# Designing a minibinder for a probable bacterial GMP synthase

The binder covers a varied surface on its target, a probable glutamine-hydrolyzing GMP synthase from bacteria. Helices present leucines and a tyrosine bordered by glutamates, strands carry polar and charged side chains, and a glycine-containing loop exposes its backbone.

Target sequence: MRLEQAERGDYQALIALWEASVRATHHFLPDEEIATLRELILAHYLDAVTLTCARNDQGIAGFCGVHEGNIEMLFIDPALRGGGVGRLLVADAIARLAATRVDVNEQNEQALGFYRRLGFEVVGRSALDGQGRPYPLLHMSIATAGTDRPVAPS

The starting binder, 88 residues long: VINYDLTMIFLKQFKKGYERNPALVHRLLAKYGIELADVMYIINRLKGATREGYHRFLQEEYGAGRAEKNRFVMKQVHKIVVELDPAQ

Predicted structure:
């Protein structure tokens, strides 16, 4: 498993992986909305984030997108989930890209547990998601990020 | 799926499209049934916003009863931006 920066030649594989993940986890989204987002992400978003691919002999096993210290995208081939690819990508994002934050839907207990095991803790909550719908987001930060945590005696 | 980064990107692309071809954008606004003023309200409220400011804006608009209208407007902006850049 090798970590490499994504190139534009990878973008079609990345967006296919994104689409497969969204359809598996957001089945309530209409096909038209997924198609619109696909075009916008491909045309504008993949160029706007720092993208790291995890590669094996069969291709791209997953990828992670970081922007301004926030993990914006983390997508793993469903056939390879639970095999440590996500952990590898997030550890690289923390160490190399200074990623310190991620937002997780409150209802997504699996993702919440995943990030907690990697050292993130819940530091805030928004009652609304990024579209303003009543699906709360938990704002998570790595527990030792910066010096904003008070030092207690003991 | 839609977050702070995507929203700011889409609004930026809308602005660029308007600067390049105002007539086309006015036609698309009419096609999708929204006013330029509706889009500009969102743009102006989010000018220079941080992630925290973005989430605060969403909460304020929800409390004011404007969230449904704003979501509809942004959904049309997404379609407009796709049509402004059909090769992408």
């Amino acid at each position: 498993m090798r970590l490499e920066q994504a190139e534009r030649g990878d973008y079609q594989a990345l967006i296919a992986l994104w689409e497969a993940s969204v359809r598996a986890t957001h089945h309530f989204l209409p096909d038209e909305e997924i198609a619109t987002l696909r075009e916008l992400i491909l045309a504008h978003y993949l160029d706007a984030v720092t993208l790291t691919c995890a590669r094996n002999d069969q291709g791209i096993a997953g990828f992670c997108g970081v922007h301004e210290g926030n993990i914006e995208m983390l997508f793993i081939d469903p056939a390879l989930r639970g095999g440590g690819v996500g952990r590898l990508l997030v550890a690289d994002a923390i160490a190399r890209l200074a990623a310190t934050r991620v937002d997780v839907n409150e209802q997504n207990e699996q993702a919440l547990g995943f990030y907690r095991r990697l050292g993130f803790e819940v530091v805030g909550r928004s009652a609304l998601d990024g579209q303003g719908r009543p699906y709360p987001l938990l704002h998570m930060s790595i527990a030792t990020a910066g010096t904003d945590r008070p030092v207690a005696p003991s | 799926v839609i977050n702070y980064d995507l929203t700011m990107i889409f609004l930026k692309q809308f602005k660029k499209g308007y600067e390049r071809n105002p007539a086309l954008v006015h036609r698309l606004l009419a096609k999708y049934g929204i006013e330029l003023a509706d889009v500009m309200y969102i743009i102006n409220r989010l000018k220079g916003a941080t992630r925290e400011g973005y989430h605060r804006f969403l909460q304020e608009e929800y409390g004011a009863g404007r969230a449904e209208k704003n979501r509809f407007v942004m959904k049309q902006v997404h379609k407009i931006v796709v049509e402004l850049d059909p090769a992408q």

All structures and outcomes here are computed rather than measured, so every effect on binding is a prediction. Mutations are always in the binder, and each mutant is compared with the parent sequence, the best design up to that point.

## The N-terminus and the helices facing the target

What happens when V1M, E52S and Y62R are combined?

Result: This mutant is expected to be a much weaker binder and is set aside. In the parent sequence, Val1 touches target His26 and Leu37, Tyr62 rests on target Leu128, and Glu52 has no consistent partner. The mutant cannot be placed reliably on the target, so its contacts cannot reveal which mutation is responsible.

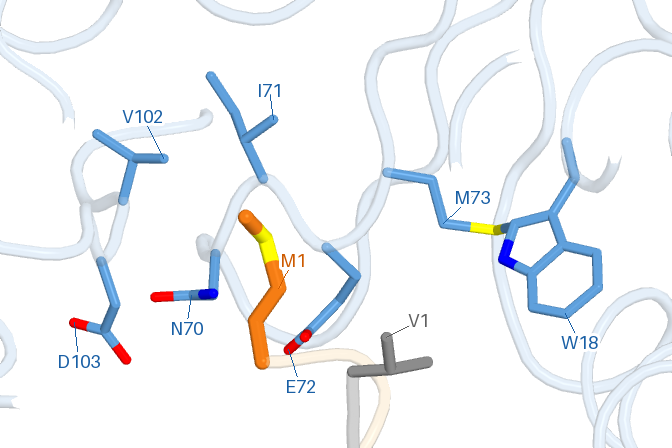
V1M, overlaid on the parent sequence's pose, with the old side chain gray, the new one orange and target residues, including Trp18, Glu72 and Met73, blue. Here and below, any dashes link polar atoms that lie close in one sampled model; the text follows the consensus of the predictions, so the two can differ.

What does H78M do in helix 5?

Result: It is predicted to be tolerated, without a gain, and is not kept. Histidine and methionine both lie against target Leu40, suggesting that either can cover this hydrophobic spot.

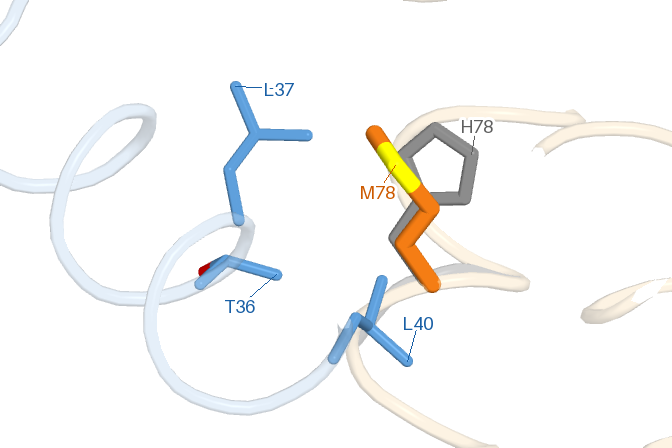
H78M beside target Thr36, Leu37 and Leu40.

How does Y62L fare in helix 4?

Result: The mutation is expected to hurt, so Tyr62 stays. Leucine still reaches target Leu128, and binder His55 adds a contact with target Ser126, so the contacts do not explain the loss. A flat ring may cover Leu128 better than a branched side chain does.

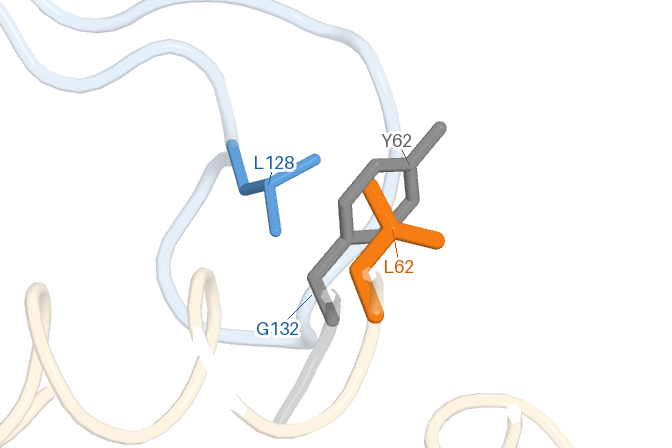
Y62L with target Leu128 and Gly132.

## The target's helical face and its acidic borders

What is the effect of P86R, near the end of helix 5?

Result: It is predicted to be highly advantageous, and the mutant becomes the parent sequence. Pro86 has no lasting contact, whereas Arg86 forms a salt bridge with target Glu39; binder Arg51 also gains one with target Glu68. Charge pairing need not be the cause, however. Proline lacks the backbone hydrogen used in helical hydrogen bonds, so simply replacing it may steady the helix.

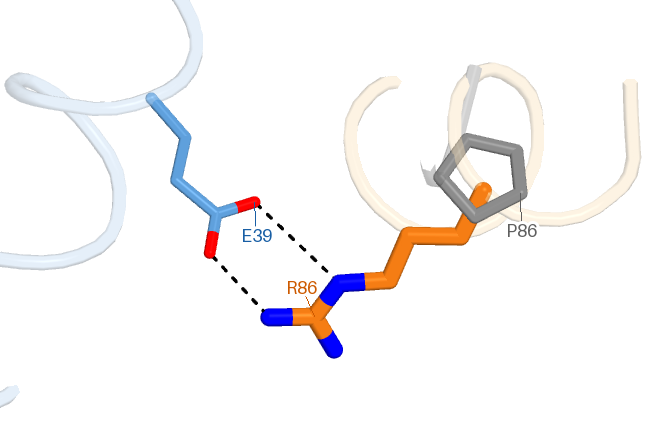
P86R and target Glu39.

What follows from pairing D5L with H78M?

Result: This mutant is expected to be a stronger binder, and both mutations carry forward. Binder Asp5 touches target Tyr45 and hydrogen-bonds to His67, but sits near the negative charge of Glu72. Leu5 fits against all three without that repulsion. Binder Met78 reaches target Thr36 and Leu37 as well as Leu40 in this model. Since H78M alone makes little difference in an earlier background, D5L is the likelier contributor.

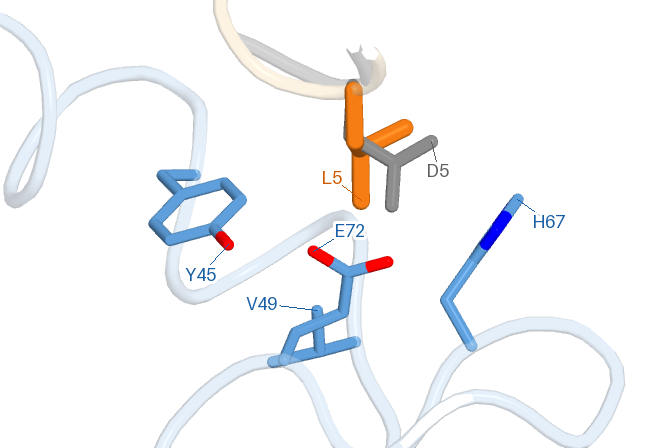
D5L among target Tyr45, Val49, His67 and Glu72.

How do V1L, L6F and F10V act together?

Result: They are expected to help, and all three enter the parent sequence. Binder Leu1 keeps target Leu37 and trades His26 for Val22. Where binder Leu6 meets only target Tyr45, Phe6 also spans Leu37 and Leu40. Binder Val10 largely withdraws from target Leu40, while binder Ile9 gains target Ala48. Better hydrophobic coverage is a plausible reason, though no single mutation can take the credit.

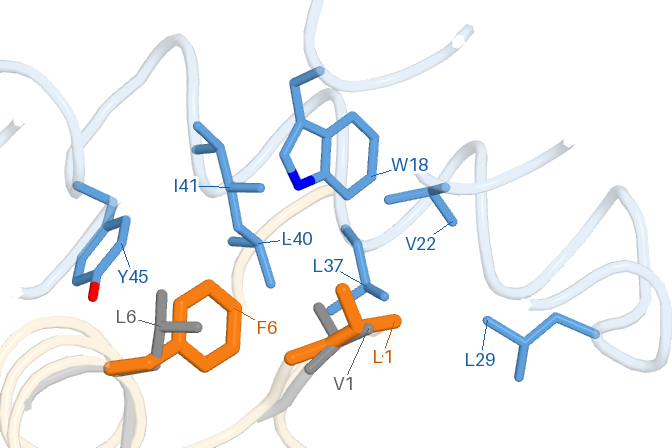
V1L and L6F near target Val22, Leu37, Leu40 and Tyr45.

## The target's strands and neighboring loop

Does H55K change the prediction?

Result: Hardly: it is predicted to be tolerated, and His55 remains. Either side chain leans on target His139, and lysine's positive charge finds no salt bridge.

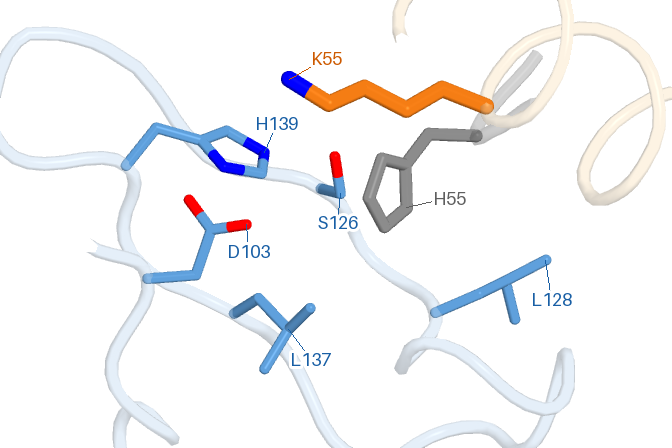
H55K with target Asp103, Ser126, Leu137 and His139.

What comes of combining F6Y, R51Y and Y54Q?

Result: The set is predicted to be severely damaging and is dropped. Binder Tyr6 keeps the partners of Phe6. Tyr51, however, loses arginine's salt bridge to target Glu72 and only grazes target Asn70 and Arg101. Binder Gln54 gives up tyrosine's contact and backbone hydrogen bond with target Gly130, and other contacts shift nearby. The losses at binder positions 51 and 54 are plausible causes, although a cost from the new hydroxyl at position 6 cannot be excluded.

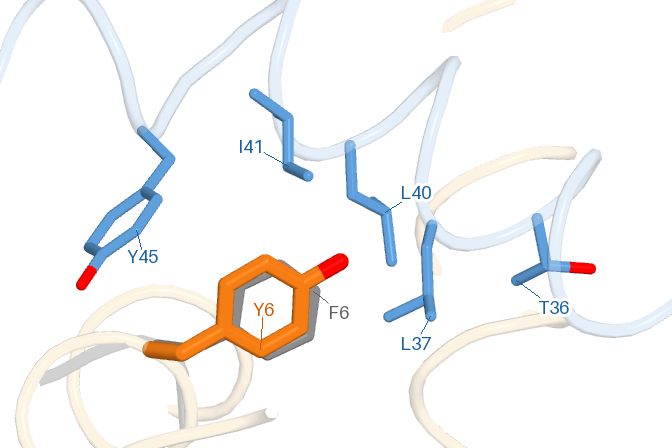
F6Y beside target Leu37, Leu40 and Tyr45.

## The hydrophobic patch around the binder's N-terminus

What do L1M, Y41E and Y54F do as a group?

Result: Predicted binding is about the same, and the parent sequence stands. Binder Met1 keeps target Val22 and exchanges Leu37 for Trp18, while binder position 41 stays out of regular contact. Phe54 still rests on target Gly130 without tyrosine's hydrogen bond, suggesting that the ring matters more than the hydroxyl.

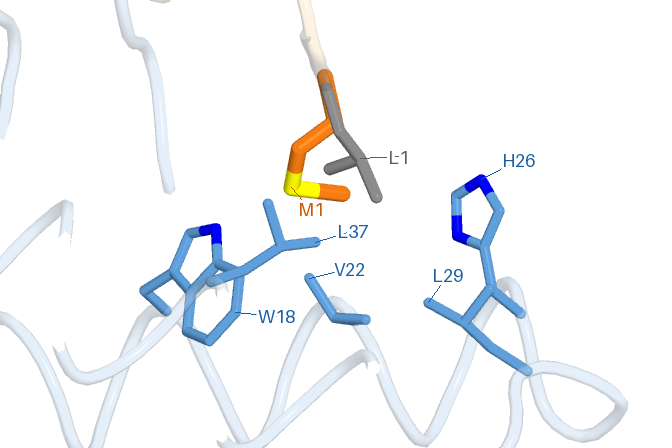
L1M near target Trp18, Val22 and Leu37.

How does the mutant with I2L, F6L and Q59Y compare?

Result: It is expected to bind about equally well and is not adopted. Binder Leu2 retains target Gln131 but loses Leu37, and binder Leu6 retreats to target Tyr45 alone. Meanwhile, Tyr59 settles against target Ala127, which Gln59 only brushes, and binder Leu1 gains target Leu29. Gains may offset losses, or Phe6 may matter less than its broad contacts suggest.

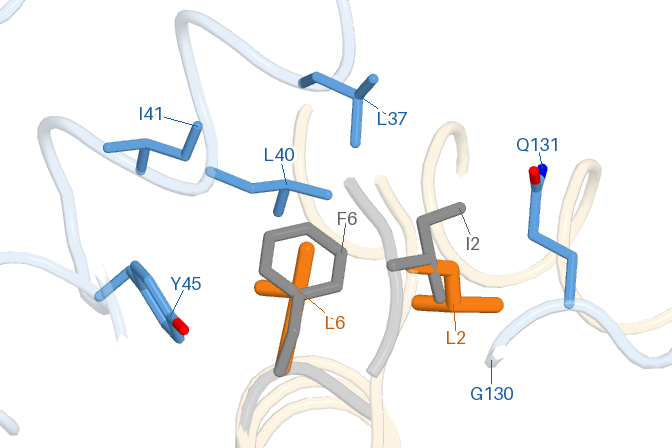
F6L and I2L with target Leu37, Leu40, Tyr45 and Gln131.

What happens with L1F and M78L?

Result: The pair is predicted to be tolerated, leaving the parent sequence unchanged. Binder Phe1 meets target Ile41, Tyr45 and Met73 instead of Val22 and Leu37. Leu78, like methionine, lies against target Leu40. Both binder positions appear to accept several hydrophobic shapes.

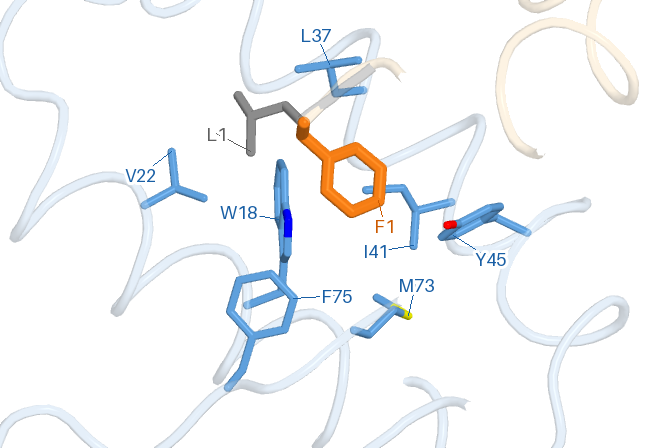
L1F among target Val22, Leu37, Ile41, Tyr45 and Met73.

## The loop backbone and the helical rim

What is the effect of A67V with R71K?

Result: No clear change in binding is predicted, and neither is kept. Binder Val67 makes fuller contact with target Gly132 than alanine does. Lys71 loses arginine's hydrogen bond to that glycine's backbone and only skims target Gln131 and Arg133. Either the effects cancel or these contacts contribute little.

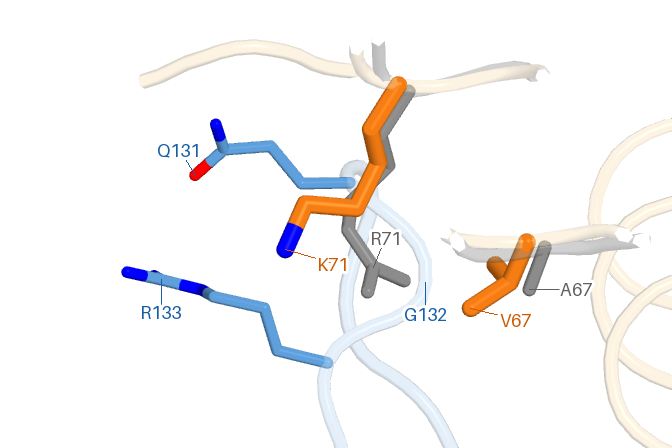
R71K and A67V beside target Gln131, Gly132 and Arg133.

How do Y54F, L58N and Y62H fare along helix 4?

Result: Together they are predicted to be tolerated, but do not carry forward. Binder Phe54 again touches target Gly130 without a hydrogen bond. Asn58 keeps leucine's contact with target Gly132 and hydrogen-bonds to the backbone of target Asp129 and Gly130. Binder His62 stays on target Leu128, consistent with a preference for a ring there.

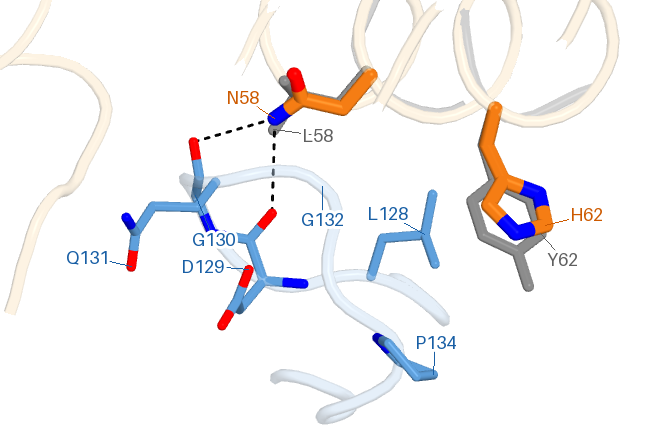
L58N and Y62H with target Leu128, Asp129, Gly130 and Gly132.

What follows from F6I, Q13H and V82R?

Result: This mutant is expected to be a weaker binder and is discarded. Binder Ile6 keeps target Tyr45 but loses Leu37 and Leu40. Binder Arg82 also leaves target Leu40, hydrogen-bonding to Thr36 and still touching Glu39. Binder His13 adds a hydrogen bond to target His44, while binder Ile2 and Ile9 lose target Leu37 and Ala48, respectively. The new polar bonds may not repay the combined loss of hydrophobic contact.

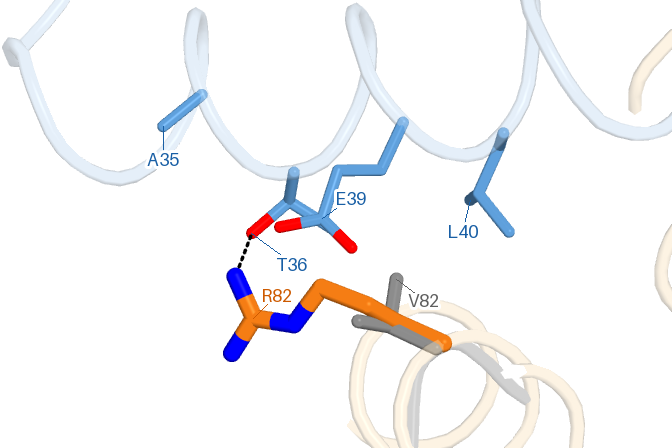
V82R near target Thr36, Glu39 and Leu40.

What do Y54R and L58R do opposite the loop?

Result: They are expected to hurt, so the parent sequence is retained. Binder Arg54 loses tyrosine's hold on target Gly130, although Arg58 hydrogen-bonds to that backbone and touches target Leu128. Binder Arg51 leaves target Asn70 and Glu72 for a salt bridge with target Asp103. Losing the ring or crowding positive charges on one helix could be responsible.

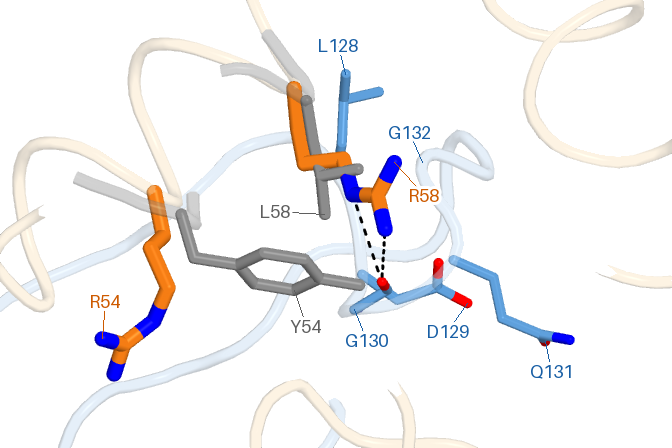
L58R and Y54R along target Leu128 through Gly132.

What difference does R86Y make?

Result: It is predicted to be tolerated, with no real gain, so Arg86 stays. Tyrosine loses the salt bridge and scarcely reaches target Glu39. This suggests that the large benefit of P86R owes more to removing proline than to pairing charges.

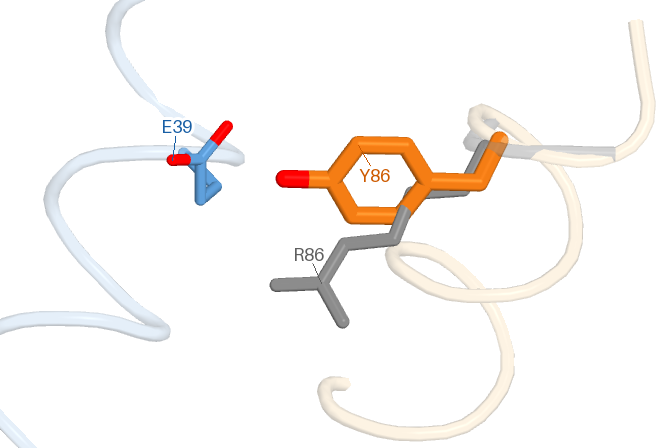
R86Y and target Glu39.

## The whole interface

The best design carries V1L, D5L, L6F, F10V, H78M and P86R. It is expected to be a much stronger binder than the start, and its interface is modeled with confidence.

Its sequence: LINYLFTMIVLKQFKKGYERNPALVHRLLAKYGIELADVMYIINRLKGATREGYHRFLQEEYGAGRAEKNRFVMKQVMKIVVELDRAQ

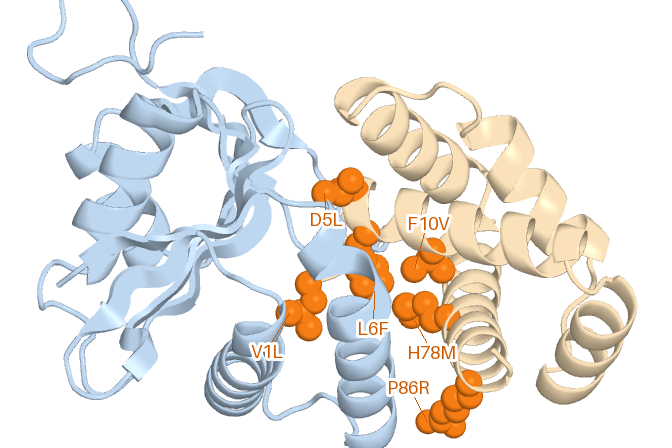
The final complex, with the target pale blue, the binder pale orange and side chains that differ from the start as orange spheres.

The predictions favor hydrophobic side chains at binder positions 1, 6, 9, 78 and 82, covering the target's helical face around Leu37, Leu40 and Tyr45, with some freedom of shape at 1, 6 and 78. Near target Glu72, they favor uncharged leucine at binder position 5 and keeping Arg51 as a salt-bridge partner. Against the target's loop, aromatic rings at binder positions 54 and 62 appear preferable, while position 58 can be leucine or a hydrogen-bonding asparagine. Binder position 86 accepts arginine or tyrosine.

In the binder, the predictions argue most directly against proline at 86 and leucine at 62. With less certainty, because the mutations come in groups, they also argue against aspartate at 5, replacing the ring at 54 with a flexible polar side chain, and trading coverage of the target's leucines for extra hydrogen bonds.